# Designing a minibinder against an Xre-like antitoxin domain

The target is an antitoxin Xre-like helix-turn-helix domain-containing protein from Pseudomonas aeruginosa.

Target sequence: MSALIKERPSADAVLAKAVLAAREQLGLTQLELAGIVGVDRSAISRWKTQGLRVDSKTGELALLLVRVYRALYALFGGPDQCLDRRQQLHFVG

Starting binder: HRIERRLFRRGNRKGRRRFKKLRIRFIRIVIRKLINYIRINGFSESDEEIFDEAQEEFRQSRRRQRFTEENVDAAAEEFVREVKREFRR

Folding the sequences together gives this model.
Amino acid sequence: MSALIKERPSADAVLAKAVLAAREQLGLTQLELAGIVGVDRSAISRWKTQGLRVDSKTGELALLLVRVYRALYALFGGPDQCLDRRQQLHFVG
Amino acid sequence: HRIERRLFRRGNRKGRRRFKKLRIRFIRIVIRKLINYIRINGFSESDEEIFDEAQEEFRQSRRRQRFTEENVDAAAEEFVREVKREFRR
């Protein structure tokens, strides 16, 4: 890859960022999020630097969490309309 | 209803924050219960379509109803129960 796009985030990094952002918006602790997706809390703290594998059970659950959050948030009049939903939610579980 | 009018009259900004917190509380309960359920029981393509249909029906039935501290938990549990029932069809 050329230097012009060398910092393009991987799908794993994008997923980690999305689920951690949803956690913040929902007011979930790391412990609560860990319990929801079935991992140890230490795994959550590593996602920021190591990403969250899209092709994993935890990754599929995290993607579903983000989808459900966004869908329900839209129910109450506050959707993020900056990106096409298909482009943003390309990860299908 | 008269109490609701007084609360909004006293502090419109405070009322908006309370409604925002109640919406987040609803979503948090739904996510906690549904994702945990799916983790244990699995998820398929048909379950995704069922969730989308349940969400649309819930939106129509709740279009004019506002969450209160008294009803938000029950509303979230009702939504989860409806989705789970459809998953078992």

All structures and binding outcomes here are computed, and none has been measured.

## Round 1

The binder gets phenylalanine in place of Arg32, which touches target Ile36, and leucine in place of Phe43, a loop residue against target Leu64. Next to the starting design, the variant is predicted to bind worse. Phe32 still meets Ile36, but Leu43 only grazes Leu64, so the smaller side chain may cover it too thinly.

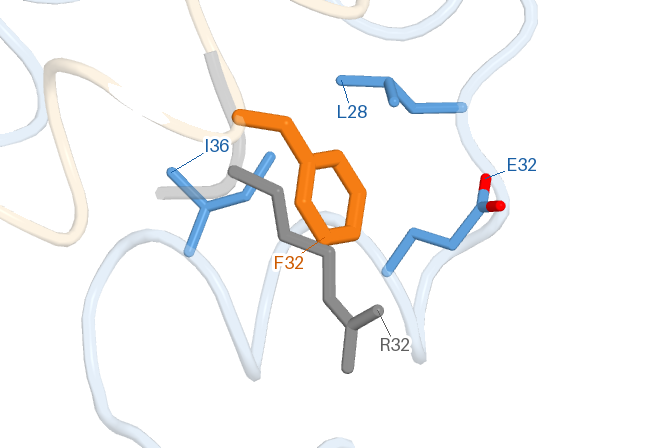
Phenylalanine in place of Arg32 near target Leu28, Glu32 and Ile36, with the old side chain gray, the new orange and the target blue. Only one of the repeated predictions is pictured each time, with dashes for its possible hydrogen bonds; the text counts only contacts that most of the models share.

## Round 2

Leucine in place of Phe43 returns, with valine in place of Ile35, which nestles among target Ile36, Leu61, Leu64 and Leu65. Predicted binding drops. Neither new residue packs against Leu64, suggesting that this hydrophobic spot needs more bulk.

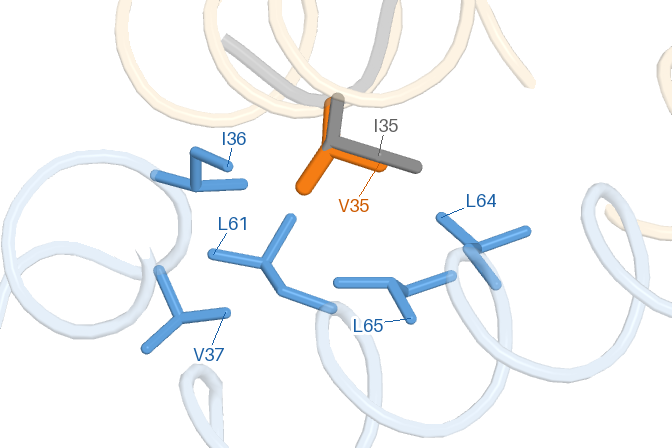
Valine in place of Ile35, with target Ile36, Leu61, Leu64 and Leu65.

## Round 3

Leucine goes in place of Phe26, which contacts target Phe76, and valine in place of Phe43, beside target Leu64. This one is dropped, with far worse predicted binding. No reliable bound structure emerges; losing aromatic bulk at either site could be responsible.

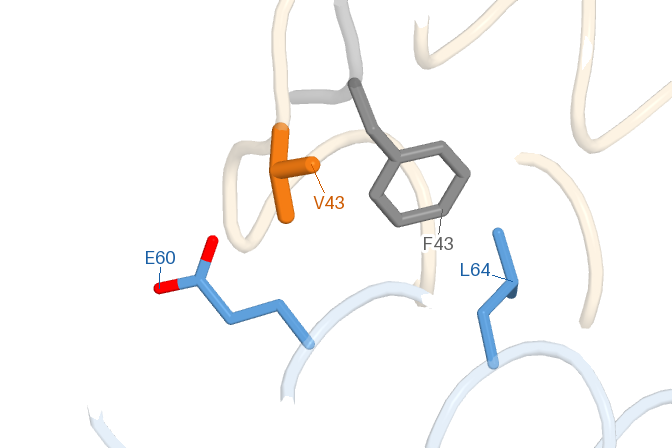
Valine in place of Phe43, with target Glu60 and Leu64.

## Round 4

Leucine goes in place of Arg23, which lies against target Phe76 and hydrogen-bonds to its backbone, and tyrosine in place of Asn36, which brushes target Gly35 and Ile36. The pair is predicted to leave a much poorer binder. Neither newcomer holds a contact, and the binder shifts, pulling its Ile27 off target Tyr73 and Phe76. Either mutation could cause this.

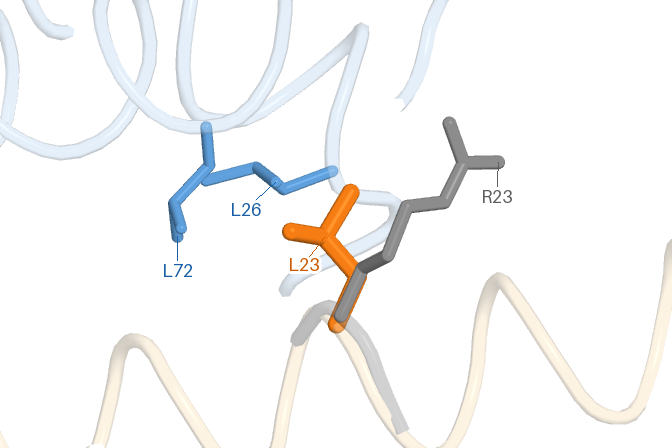
Leucine in place of Arg23, with target Leu26 and Leu72, the old binder overlaid on the new pose.

## Round 5

Isoleucine goes in place of both Arg39 and Phe58. Arg39 hydrogen-bonds to the backbone of target Ile36 and touches Val37, Gly38 and Leu61, while Phe58 skims target Leu75. The variant is a far weaker binder in the prediction, with no trustworthy pose. Isoleucine's side chain cannot donate arginine's hydrogen bond, a plausible cost.

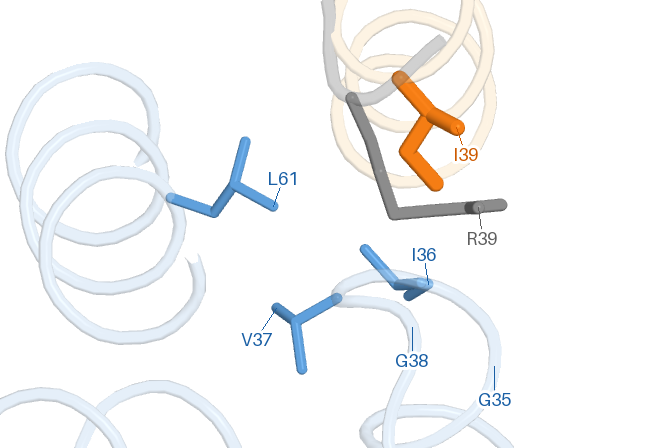
Isoleucine in place of Arg39, overlaid on the earlier pose, with target Gly35 to Gly38 and Leu61.

## Round 6

Arginine goes in place of Lys20, which has no lasting target contact, and leucine in place of Phe51, which rests on target Val68. The variant is predicted to bind better and becomes the working design. Arg20 makes no steady contact either, and Leu51 only brushes target Leu64 and Val68. The binder settles differently, but the contacts don't explain the gain.

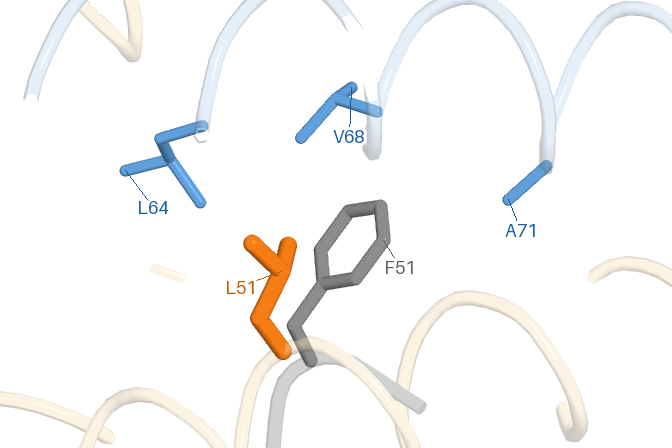
Leucine in place of Phe51, with target Leu64, Val68 and Ala71.

## Round 7

Proline goes in place of Ile35, in the target's Ile36 and leucine cluster, and asparagine in place of Asp52, which grazes target Arg67. Predicted binding falls sharply. Pro35 keeps only Leu65, Asn52 has no steady partner, and binder Arg39 loses its backbone hydrogen bonds. Proline probably distorts the binder's second helix, which carries much of the interface.

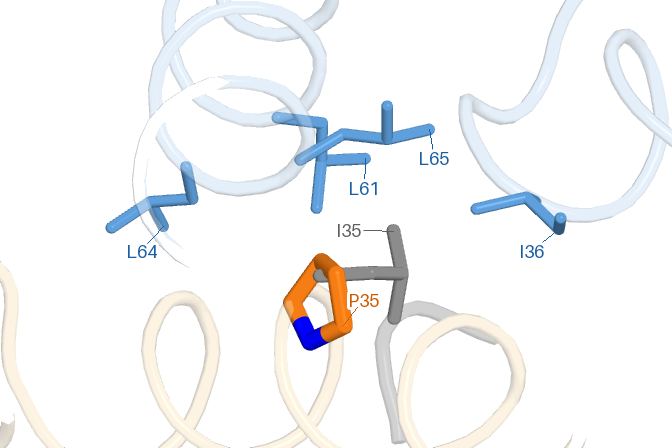
Proline in place of Ile35, with target Ile36, Leu61, Leu64 and Leu65.

## Round 8

Histidine goes in place of Ile24, which touches target Leu26 and Tyr73, and isoleucine in place of Phe26, next to target Phe76. The variant is discarded, as modelled binding is far worse. Its placement is uncertain, but histidine may be too polar here, and Phe26 may need its ring.

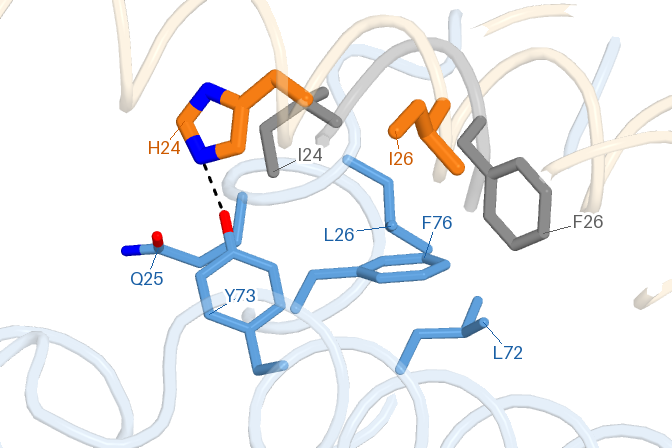
Histidine in place of Ile24 and isoleucine in place of Phe26, with target Leu26, Tyr73 and Phe76.

## Round 9

Methionine goes in place of Ile27, which contacts target Leu26, Tyr69, Leu72, Tyr73 and Phe76, and tryptophan in place of Leu51, lightly touching target Leu64 and Val68. The expected result is a much poorer binder. Met27 retains only Leu72 and Phe76, while Trp51 meets Val68 and Leu72. Flexible methionine may fit less snugly, or tryptophan may push the binder out of position.

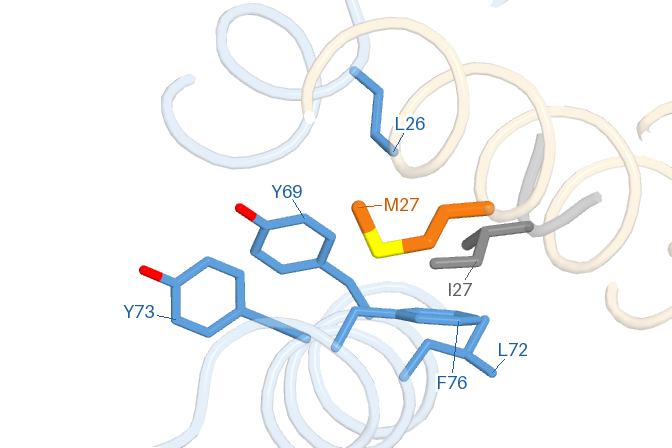
Methionine in place of Ile27, with target Leu26, Tyr69, Leu72, Tyr73 and Phe76.

## Round 10

Tyrosine goes in place of Arg28, which lies along target Leu26 and Leu28 and hydrogen-bonds to Leu26's backbone, and arginine in place of Phe43, on target Leu64. The variant is predicted to be far weaker than the working design. No dependable pose results. Losing the hydrogen bond or putting charge against leucine could each hurt.

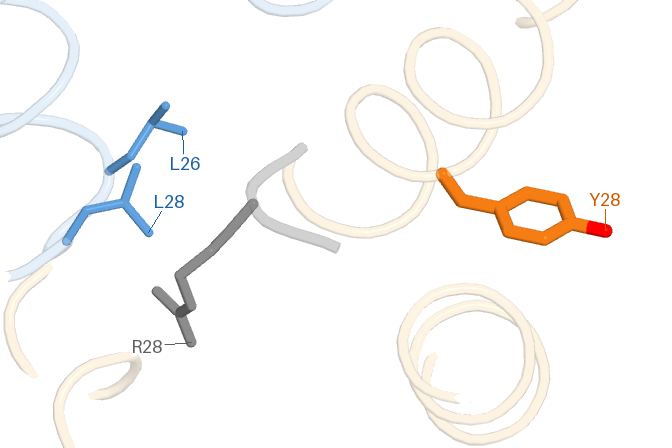
Tyrosine in place of Arg28, overlaid on the earlier pose, with target Leu26 and Leu28.

## Round 11

Arginine goes in place of Glu48, the salt-bridge partner of target Arg67, and glutamate in place of Leu51, near target Leu64 and Val68. Next to the working design, predicted binding is far worse, and the complex cannot be modelled reliably. Arg48 would likely repel Arg67, and Glu51 would face a hydrophobic surface.

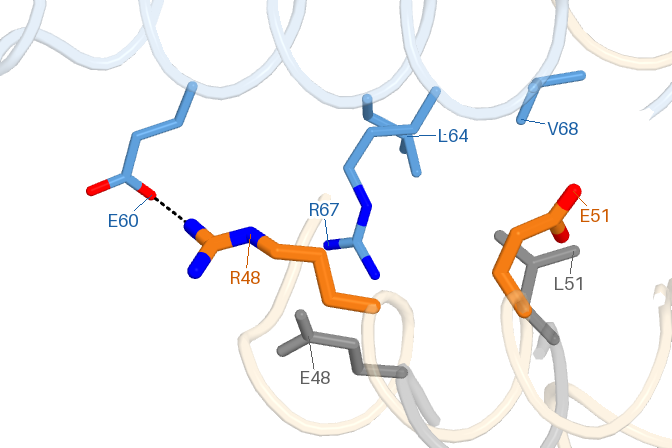
Arginine in place of Glu48 and glutamate in place of Leu51, with target Leu64, Arg67 and Val68.

## Round 12

Arginine goes in place of Ile3, a loop residue without steady target contact, and tryptophan in place of Arg16, which grazes target Leu83. Predicted binding stays about level, and the working design stands. Neither new residue engages the target, so both positions look peripheral.

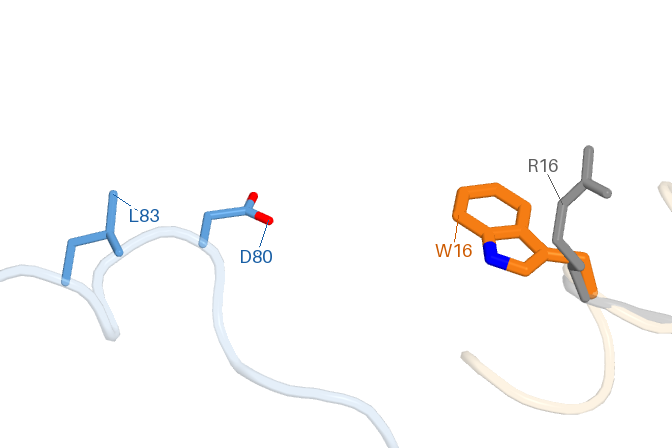
Tryptophan in place of Arg16, with target Asp80 and Leu83.

## Round 13

Methionine goes in place of Arg16, near target Leu83, and phenylalanine in place of Leu51, near target Leu64 and Val68. The variant is set aside, with worse predicted binding. Met16 has no steady contact, Phe51 sits on Val68 again, and binder Ile27 loses target Phe76. Together with round 6, this suggests that leucine suits position 51 better, though neither round isolates it.

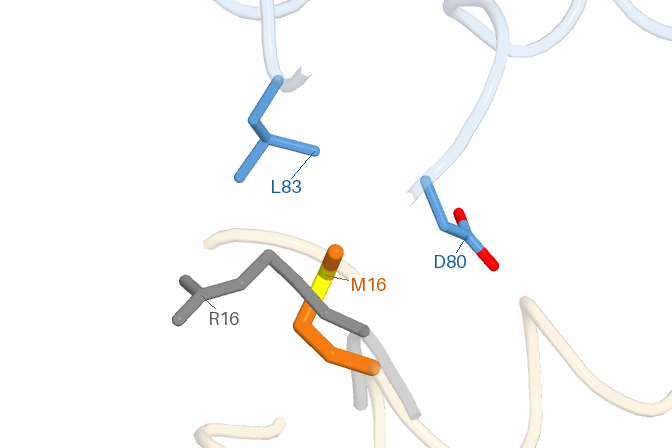
Methionine in place of Arg16, with target Asp80 and Leu83.

## Round 14

Phenylalanine goes in place of Ile35, in the target's Ile36 and leucine cluster, and methionine in place of Gln55, which skims target Val68, Ala71, Leu72 and Leu75. Binding is predicted to be essentially unchanged, so neither is kept. Phe35 retains all of isoleucine's partners, and Met55 packs against Ala71 and Leu72. The cluster apparently tolerates a larger hydrophobic residue.

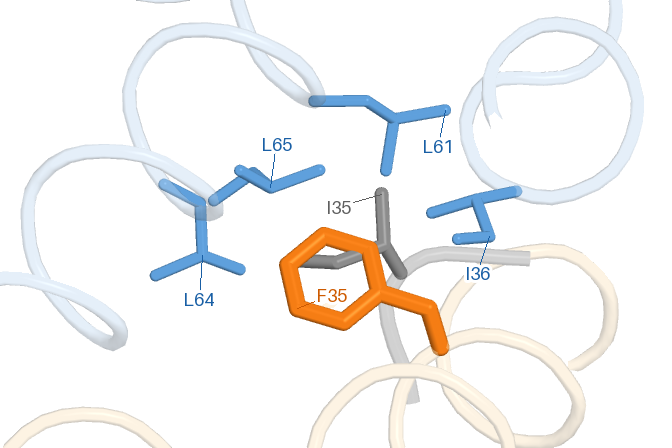
Phenylalanine in place of Ile35, with target Ile36, Leu61, Leu64 and Leu65.

## Round 15

Leucine goes in place of Arg23, against target Phe76, and serine in place of Glu48, paired with target Arg67. The variant is a stronger binder in the prediction and becomes the working design. Leu23 contacts target Tyr73, Leu75 and Phe76, Ser48 hydrogen-bonds to Arg67, and binder Arg20 now reaches Phe76. Leucine plausibly suits this hydrophobic patch, but it also featured in round 4's loss, so its effect may depend on the surrounding mutations.

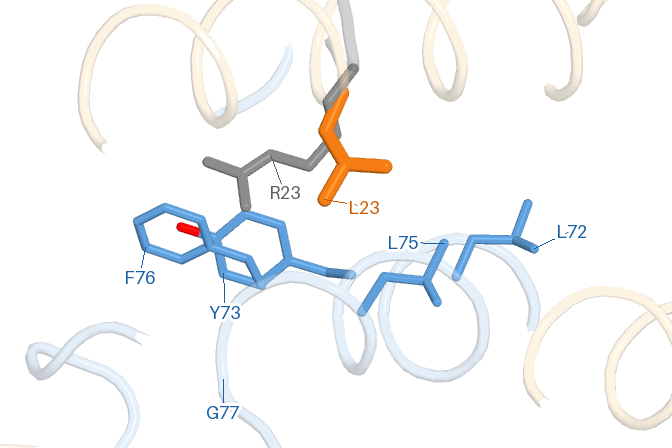
Leucine in place of Arg23, with target Tyr73, Leu75 and Phe76.

## Round 16

Leucine goes in place of Ala54, which has no steady target contact, and tryptophan in place of Phe58, now on target Leu72 and Leu75. Predicted binding is worse. Leu54 adds no contact, and Trp58 meets target Phe76 instead, while binder Arg20 leaves it. The bigger ring may crowd this patch.

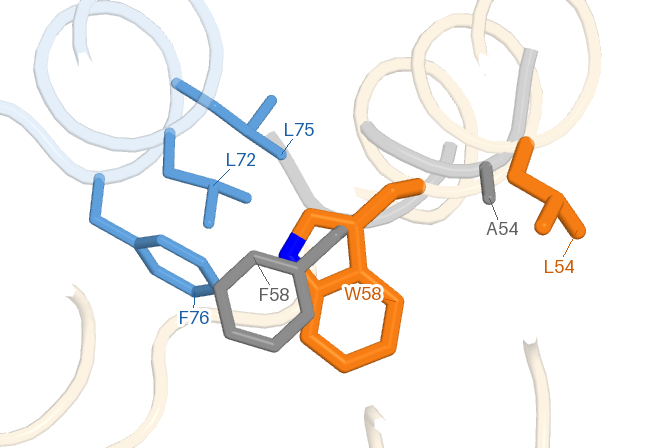
Tryptophan in place of Phe58 and leucine in place of Ala54, with target Leu72, Leu75 and Phe76, the old binder overlaid on the new pose.

## Round 17

Histidine goes in place of Arg16, which brushes target Phe76, and aspartate in place of Gln55, against target Ala71 and Leu72. Predicted binding plunges, leaving no credible pose. A short, charged side chain facing those nonpolar residues is a likely problem.

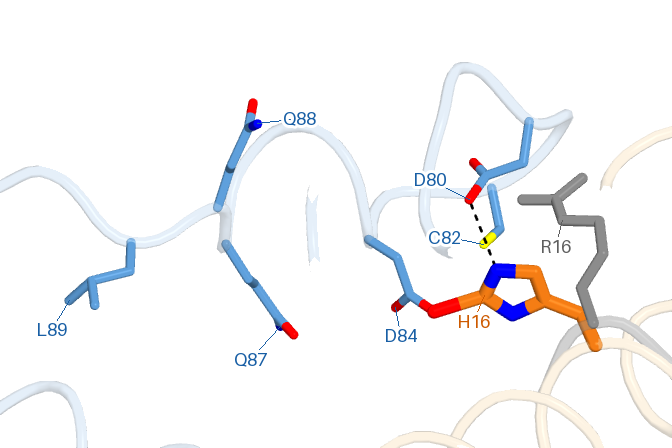
Histidine in place of Arg16, with target Asp80, Cys82, Asp84 and Gln87.

## Round 18

Lysine goes in place of Arg16, near target Phe76, and alanine in place of Arg20, which touches Phe76 and hydrogen-bonds to target Gln25 and Tyr73. This one is dropped for far worse predicted binding. Neither replacement holds a contact, and the lost hydrogen bonds probably matter.

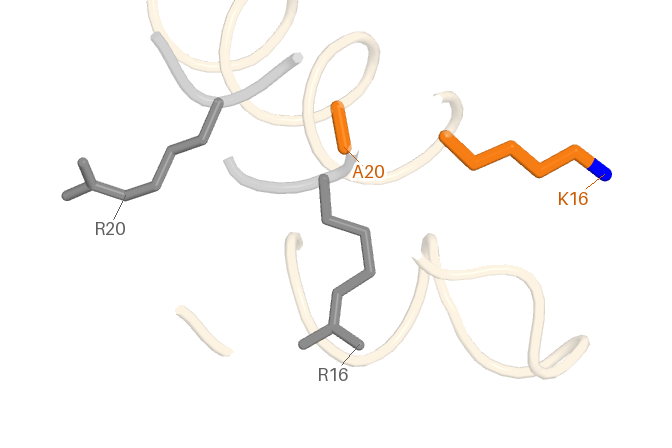
Alanine in place of Arg20 and lysine in place of Arg16, the old binder overlaid on the new pose, with no target residue close enough to draw.

## The final design and what the target wants

The best design is round 15's, carrying Arg20, Leu23, Ser48 and Leu51. It is predicted to bind far better than the start, with a confidently modelled interface.

Final binder: HRIERRLFRRGNRKGRRRFRKLLIRFIRIVIRKLINYIRINGFSESDSEILDEAQEEFRQSRRRQRFTEENVDAAAEEFVREVKREFRR

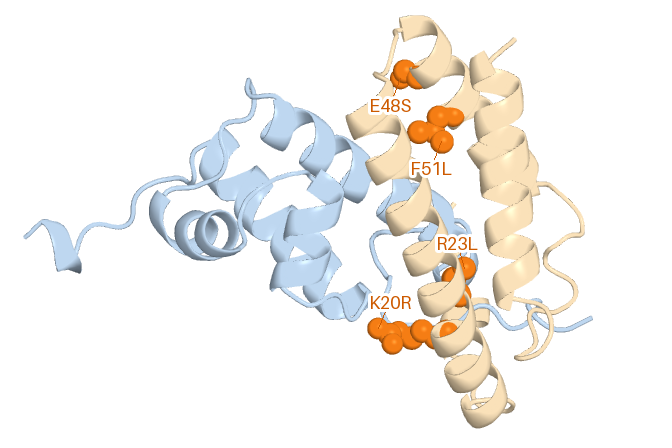
The final complex, target pale blue and binder pale orange, with changed side chains as orange spheres.

Mutations came in pairs, so individual preferences are inferences. The predictions favor a hydrophobic stripe along the binder's second helix: Leu23, Ile24, Ile27, Ile31 and Ile35, covering target Leu26, Ile36 and the nonpolar face from Leu61 to Phe76. Position 35 also accepts phenylalanine. Around the stripe, they favor phenylalanine at 26, 43 and 58, leucine at 51 and an uncharged residue at 55.

Polar contacts appear to anchor the edges. Binder Arg20 bonds to target Gln25 and Tyr73, binder Arg28 and Arg39 to the target backbone, and binder Ser48 and Asp52 to target Arg67.

The predictions argue against replacing those binder arginines, shrinking Phe43, or putting proline in the second helix. They also disfavor tryptophan at 51 or 58, acidic residues facing the hydrophobic surface, and positive charge opposite target Arg67.